Mutating an antibody against a HicB family antitoxin

The target is a HicB family antitoxin from Actinomycetes: MSKAVGTPRLADRFSYSVSYSTDDGSFVATVAEFPSLSWIAEERRAAEDGLVAVVEEVLLDMEHSGESVPQPFGERVFSGKFNLRLPTSLHRELALRAEREHQSLNTVVVSLLSRRT

The starting antibody Fv, numbered sequentially along each chain: VH: DVQLQESGPSLVKPSQTLSLTCSVTGDSKTSPFSSWIRKFPGNRLEYMGYVLDNGSTFYNPSLKSRISITRDTSKNQYYLDLNSVTTEDTATYYCANGLLAYWGQGTLVTVSA VL: DIVLTQSPATLSVTPGNSVSLSCRASQSVGTHLHWYQQKSHESPRLLIKYVSTRVSGIPSRFRGRGRGTRFRLSINSVETEDFGMYFCQQDISALTTFGGGTKLEIK

Every structure and outcome here is a computed prediction, not a lab result.

1. Heavy Gly98 only grazes target Glu57. Does the G98A variant at least match the incumbent, our starting design, in predicted binding? No, it falls far short. No reliable pose emerges, and the contacts don't explain why one methyl group costs so much.

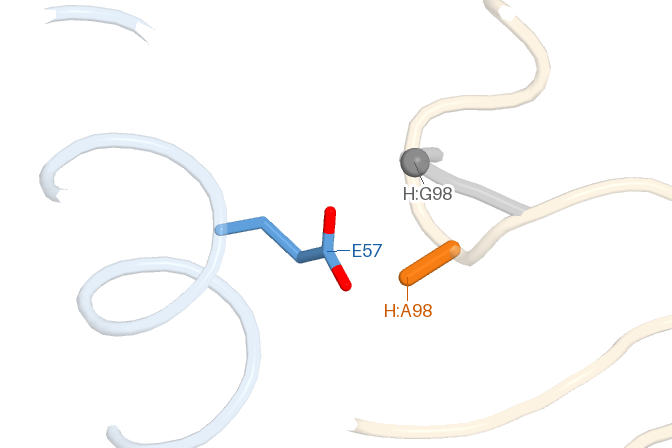
Heavy G98A overlaid on the earlier pose near target Glu57, with the old residue gray, the new orange and the target blue. Throughout, dashed lines are the polar contacts of just the one model drawn; a bond that most other predictions lack is treated as absent in the text.

2. Are heavy P32E and D53W with light Y50M and I92Y neutral for predicted binding? Heavy Pro32 rests on target Glu56 and Glu57, and heavy Asp53 pairs with target Arg9. Light Tyr50 contacts target Leu37, and light Ile92 contacts target Ser38 and Ile40. No, the set is very detrimental. Its pose is uncertain; losing a salt bridge and adding an acid beside two glutamates are both plausible causes.

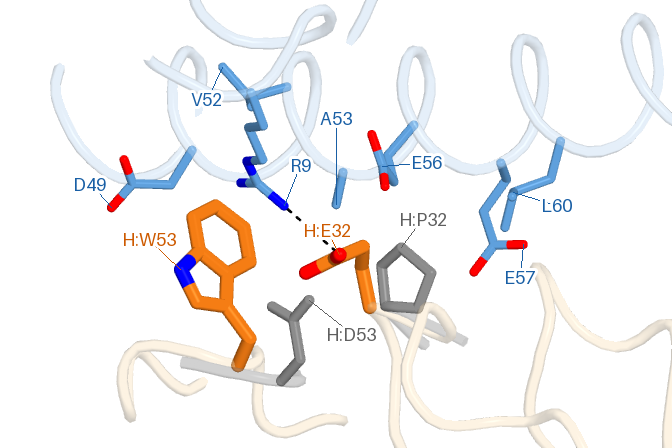
Heavy P32E and D53W near target Arg9, Ala53, Glu56 and Glu57.

3. Heavy Phe33 lies against target Trp39, Ala53, Val54 and Glu57, and heavy Leu99 also meets Glu57. Would F33L with L99I tighten or loosen the predicted grip? Loosen it, greatly. The variant has no dependable placement. Both side chains change shape, perhaps spoiling the fit against the target's helix.

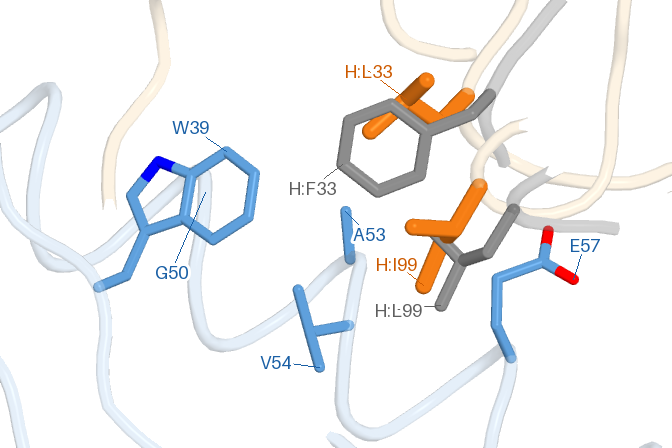
Heavy F33L and L99I with target Trp39, Ala53, Val54 and Glu57.

4. Do heavy L99F and light Y50S, D91L and A94F make a better predicted binder? Heavy Leu99 leans on target Glu57 and light Tyr50 on target Leu37, while light Asp91 and Ala94 brush target Trp39. No, a far worse one. Without a trustworthy pose, the loss of one ring can't be separated from the bulk added elsewhere.

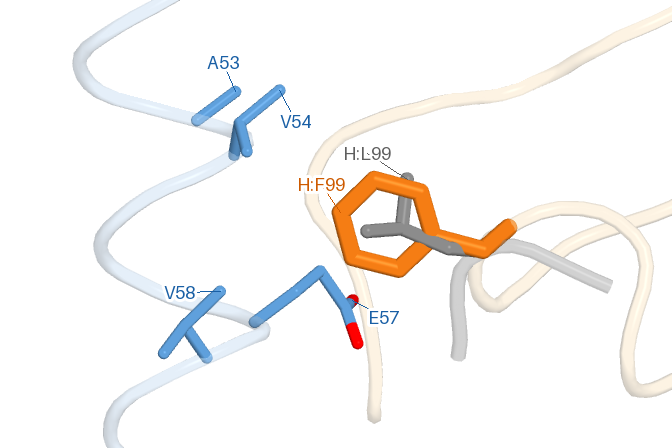
Heavy L99F beside target Ala53, Val54, Glu57 and Val58.

5. Heavy F33L alone replaces the ring that spans target Trp39, Ala53, Val54 and Glu57. Is it expected to be at least as good as the incumbent? No, it falls short. Leucine keeps only Ala53, so it probably underfills the site. The drop is milder than in trial 3, suggesting that L99I added harm there.

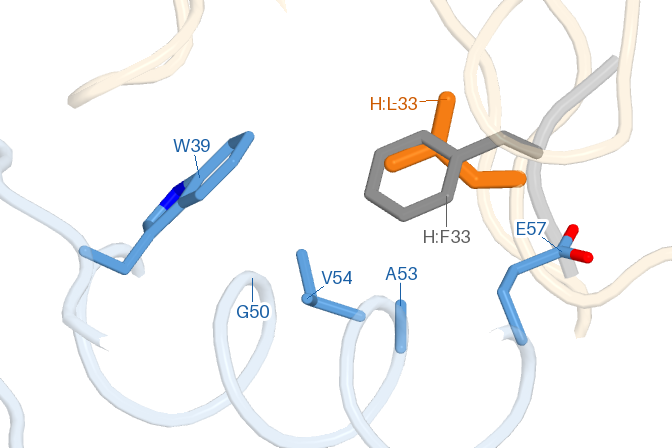
Heavy F33L among target Trp39, Gly50, Ala53, Val54 and Glu57.

6. Is heavy G98R, at the glycine that skims target Glu57, a neutral change in the prediction? No, it's beneficial, and it becomes the incumbent. The arginine lies against target Trp39 and Glu57, making both a salt bridge and a backbone hydrogen bond to the glutamate. Heavy Leu99 gains a backbone hydrogen bond to it too. A long, positive side chain seems to suit this acidic patch, which also argues against simple crowding in trial 1.

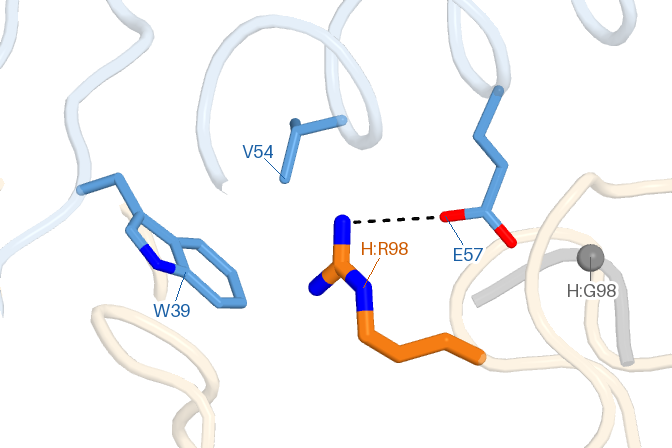
Heavy G98R with target Trp39, Val54 and Glu57, the earlier binder overlaid on the new pose.

7. In the incumbent, heavy Phe33 sits on target Ala53 and Val54. Would F33W strengthen or weaken the modelled hold? Weaken it, by a lot. Tryptophan also reaches target Trp39 and Glu57, though heavy Ser31 stops packing against Glu57. Touching more residues evidently isn't enough. With leucine also worse, the site may be sized for phenylalanine.

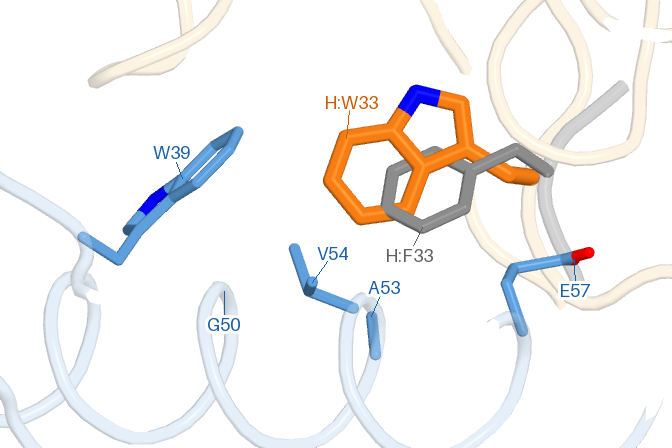
Heavy F33W among target Trp39, Gly50, Ala53, Val54 and Glu57.

8. Heavy Tyr50 lightly touches target Trp39, and light Ser93 rests against target Ile40. Do heavy Y50L and light S93P improve predicted binding? No, they make it much worse. No convincing pose results. Proline could distort the loop that meets the target's strand, or the tyrosine ring could be missed.

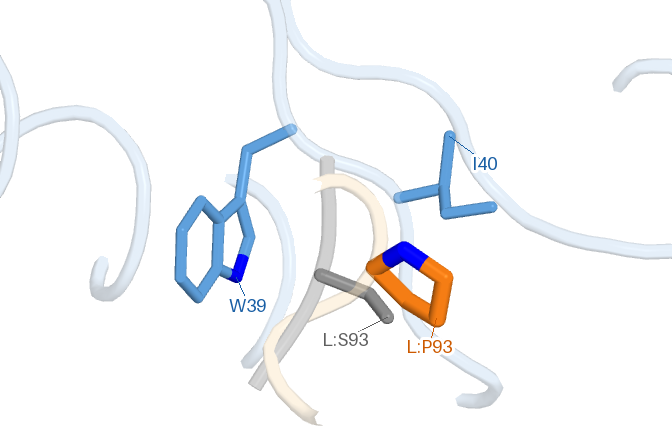
Light S93P overlaid on the earlier pose by target Trp39 and Ile40.

9. Do heavy K29I and S31G with light H32N and D91S clear the incumbent's bar for predicted binding? Heavy Lys29 contacts target Leu60, and heavy Ser31 hydrogen-bonds to target Glu57. Light His32 bonds to the backbone of target Ser38, and light Asp91 grazes target Trp39. Yes, they surpass it, and all four are kept. Light Asn32 bonds to the backbone of target Ser36, heavy Ile29 stays on Leu60, and heavy Tyr50 gains packing and a hydrogen bond with Trp39. Some bonds disappear, including heavy Ser31's. Smaller residues may let the loops settle differently, but no single mutation can take the credit.

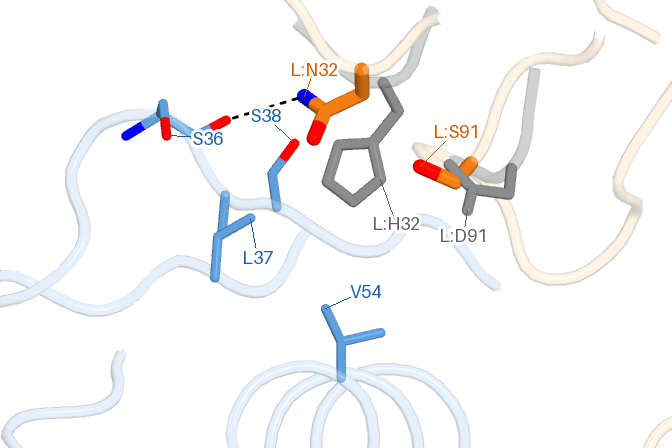
Light H32N and D91S near target Ser36, Leu37, Ser38 and Val54.

10. Heavy Pro32 and Leu52 flank target Ala53, with Leu52 also on target Asp49. Light Lys49 pairs with target Asp61, and light Ala94 meets target Trp39 and bonds backbone to backbone with Ile40. Do heavy P32A and L52E with light K49R and A94L leave predicted binding unchanged? No, they are very harmful. The pose becomes unreliable. A glutamate near Asp49 is one suspect, and a leucine crowding the strand is another.

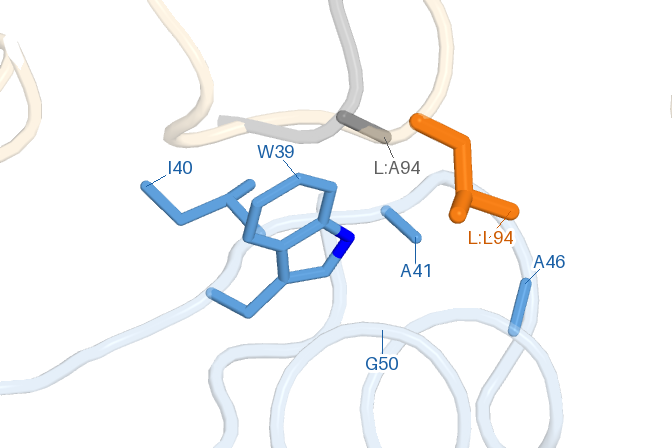
Light A94L beside target Trp39, Ile40 and Ala41.

11. Would heavy Y50D, N54S and R98S with light S93R tighten or loosen the computed grip? Heavy Tyr50 holds target Trp39, and heavy Arg98 now bridges target Glu57 and Asp61. Heavy Asn54 just reaches target Asp49, as light Ser93 does target Trp39 and Ile40. They loosen it sharply. No clear pose remains. Giving up the arginine's salt bridges and the tyrosine's ring probably hurts, though neither is tested alone here.

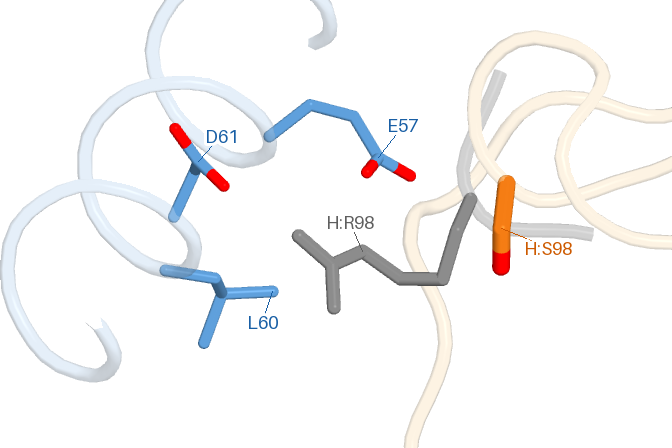
Heavy R98S facing target Glu57, Leu60 and Asp61.

12. Heavy Pro32 and Leu52 lie on the target's helix around Ala53, light Ser93 skims target Trp39 and Ile40, and light Thr96 has no lasting contact. Do heavy P32H and L52Y with light S93N and T96L give a better predicted binder? No, a far poorer one. The placement is uncertain. Two new rings might crowd the helix, but any of the four could contribute.

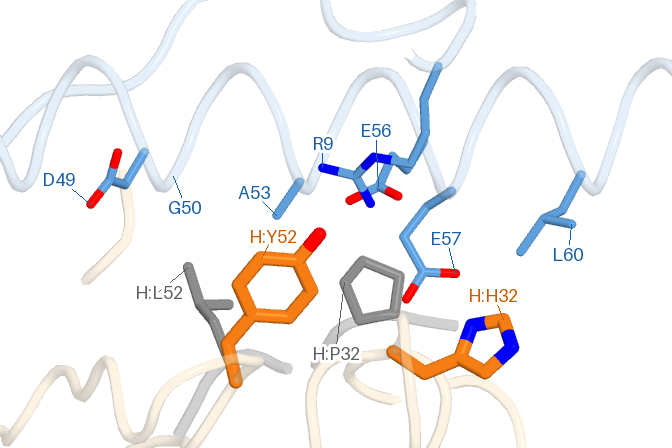
Heavy P32H and L52Y overlaid on the earlier pose near target Asp49, Ala53, Glu56 and Glu57.

13. Neither heavy Phe58 nor light Thr96 touches the target consistently. Is heavy F58Y with light T96L predicted to do at least as well as the incumbent? Yes, it does better, and both mutations carry forward. Light Leu96 packs against target Trp39, heavy Tyr58 brushes target Glu42, and heavy Phe33 gains target Gly50. Extra nonpolar cover for the tryptophan is a plausible reason, though the two mutations aren't separated. T96L alone is now an unlikely explanation for trial 12.

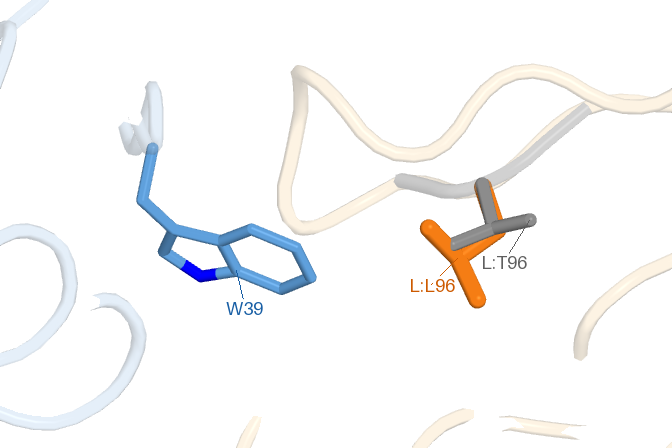
Light T96L next to target Trp39.

14. Heavy Tyr58 grazes target Glu42, while heavy Leu99 packs against target Glu57 and bonds to it through its own backbone. Is Y58R with L99V neutral for predicted binding? No, it's strongly detrimental. Valine keeps both interactions, and arginine only brushes target Ala46. However, heavy Phe33 loses target Gly50 and heavy Tyr50 loses its hydrogen bond to target Trp39. The core may have shifted, though these small changes hardly explain so large a drop.

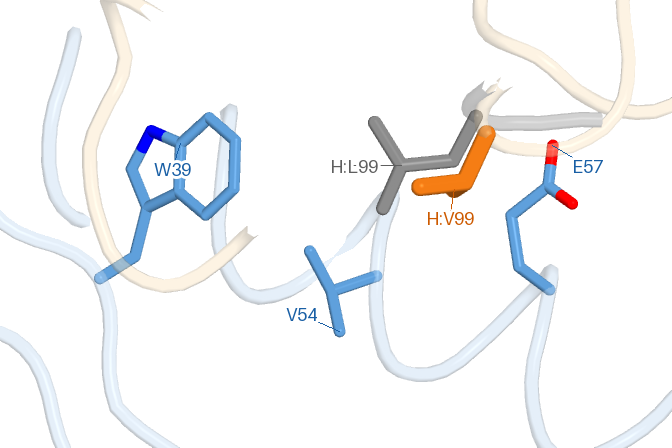
Heavy L99V with target Trp39, Val54 and Glu57.

15. Would heavy I29F and F33H with light K49V and A94W firm up or slacken the predicted hold? Heavy Ile29 skims target Leu60, and heavy Phe33 nestles between target Trp39 and the helix. Light Lys49 pairs with target Asp61, and light Ala94 adjoins target Trp39 and Ile40. They slacken it badly. There is no credible pose. A more polar ring in the core, a lost salt bridge and bulk against the strand could each be responsible.

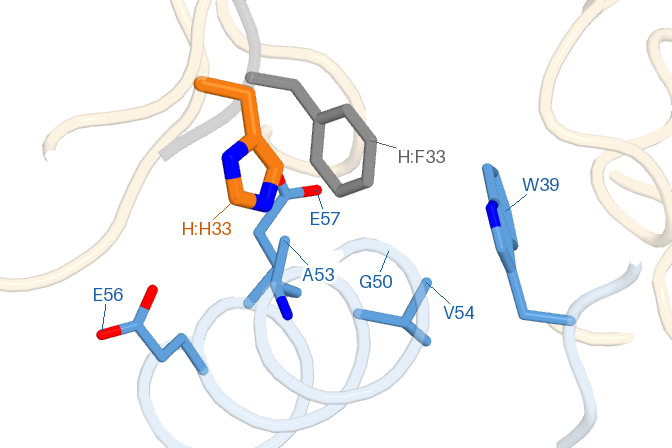
Heavy F33H among target Trp39, Gly50, Ala53, Val54 and Glu57.

16. Do heavy T30L, P32N, S56F and L99F make a better binder in the prediction? Heavy Thr30 grazes target Leu60, heavy Ser56 hydrogen-bonds to target Asp49, and heavy Pro32 and Leu99 both press on target Glu57. No, a much worse one. The pose is again unresolved. Phenylalanine can't supply serine's hydrogen bond, and losing proline may relax its loop, but the cause is open.

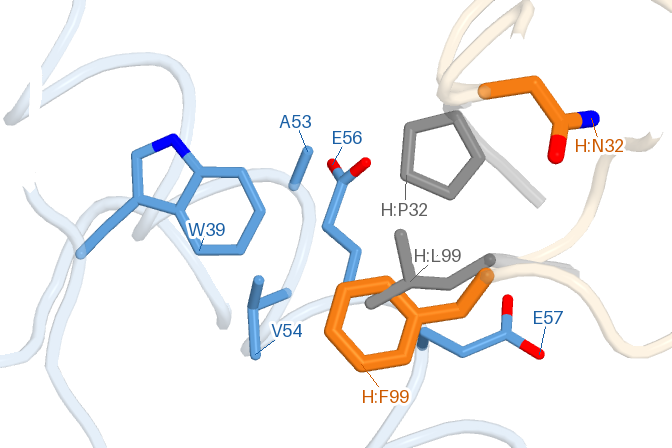
Heavy L99F and P32N near target Trp39, Ala53, Glu56 and Glu57.

17. Light Tyr50 rests on target Leu37. Does the Y50W variant meet the incumbent's standard of predicted binding? Yes, it roughly matches it, so the incumbent stays, with its tyrosine. Tryptophan keeps the Leu37 contact, and light Ser93 gains a hydrogen bond to the backbone of target Ile40. Either ring apparently covers the leucine well enough.

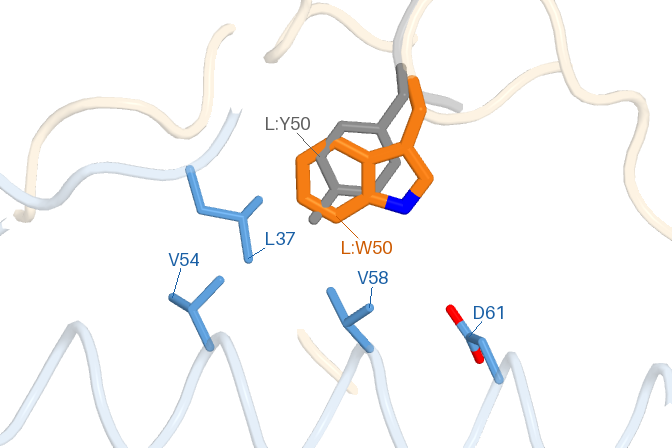
Light Y50W beside target Leu37, Val54, Val58 and Asp61.

18. Heavy Ser56 hydrogen-bonds to target Asp49, and light Ala94 lies against target Trp39 while bonding to the Ile40 backbone. Are heavy S56E and light A94S neutral for predicted binding? No, they're detrimental. Light Ser94 keeps alanine's contacts and adds a hydrogen bond to Trp39, while heavy Tyr50 loses its own. The new glutamate sits close to Asp49, so charge repulsion is a likely contributor.

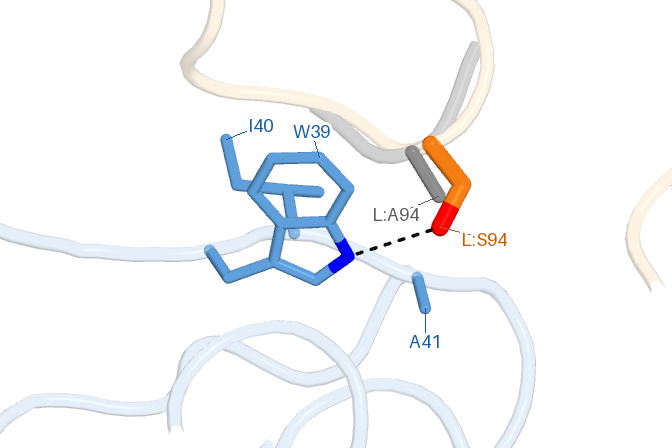
Light A94S with target Trp39, Ile40 and Ala41.

The best design comes from trial 13. It carries heavy K29I, S31G, F58Y and G98R with light H32N, D91S and T96L, and is predicted to bind far better than the start, with a confidently modelled interface.

Its sequence: VH: DVQLQESGPSLVKPSQTLSLTCSVTGDSITGPFSSWIRKFPGNRLEYMGYVLDNGSTYYNPSLKSRISITRDTSKNQYYLDLNSVTTEDTATYYCANRLLAYWGQGTLVTVSA VL: DIVLTQSPATLSVTPGNSVSLSCRASQSVGTNLHWYQQKSHESPRLLIKYVSTRVSGIPSRFRGRGRGTRFRLSINSVETEDFGMYFCQQSISALLTFGGGTKLEIK

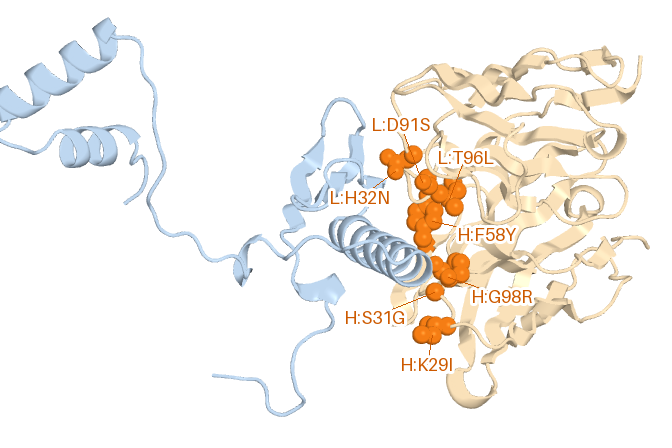
The final complex, with the target pale blue, the binder pale orange and the side chains that differ from the start as orange spheres.

So what does this target want? The predictions favor positive charge facing its acidic helix: heavy Arg98, the only mutation to win on its own, pairs with target Glu57 and Asp61, and light Lys49 also meets Asp61. They favor nonpolar packing around target Trp39 and Ala53. Heavy Phe33 spans both and beats leucine and tryptophan, while heavy Tyr50 and light Leu96 cover Trp39. Heavy Pro32, Leu52 and Leu99 line the helix, and every variant replacing them fares worse, though always with other mutations present.

At the edges, the favored design bonds the backbones of light Ile92 and Ala94 to target Ile40, and uses small polar side chains, light Asn32 and heavy Ser56, for the target's Ser36 backbone and Asp49. Light position 50 accepts tyrosine or tryptophan over target Leu37. The predictions argue against resizing heavy Phe33 and, more tentatively, against acids near the target's carboxylates or bulk at light position 94.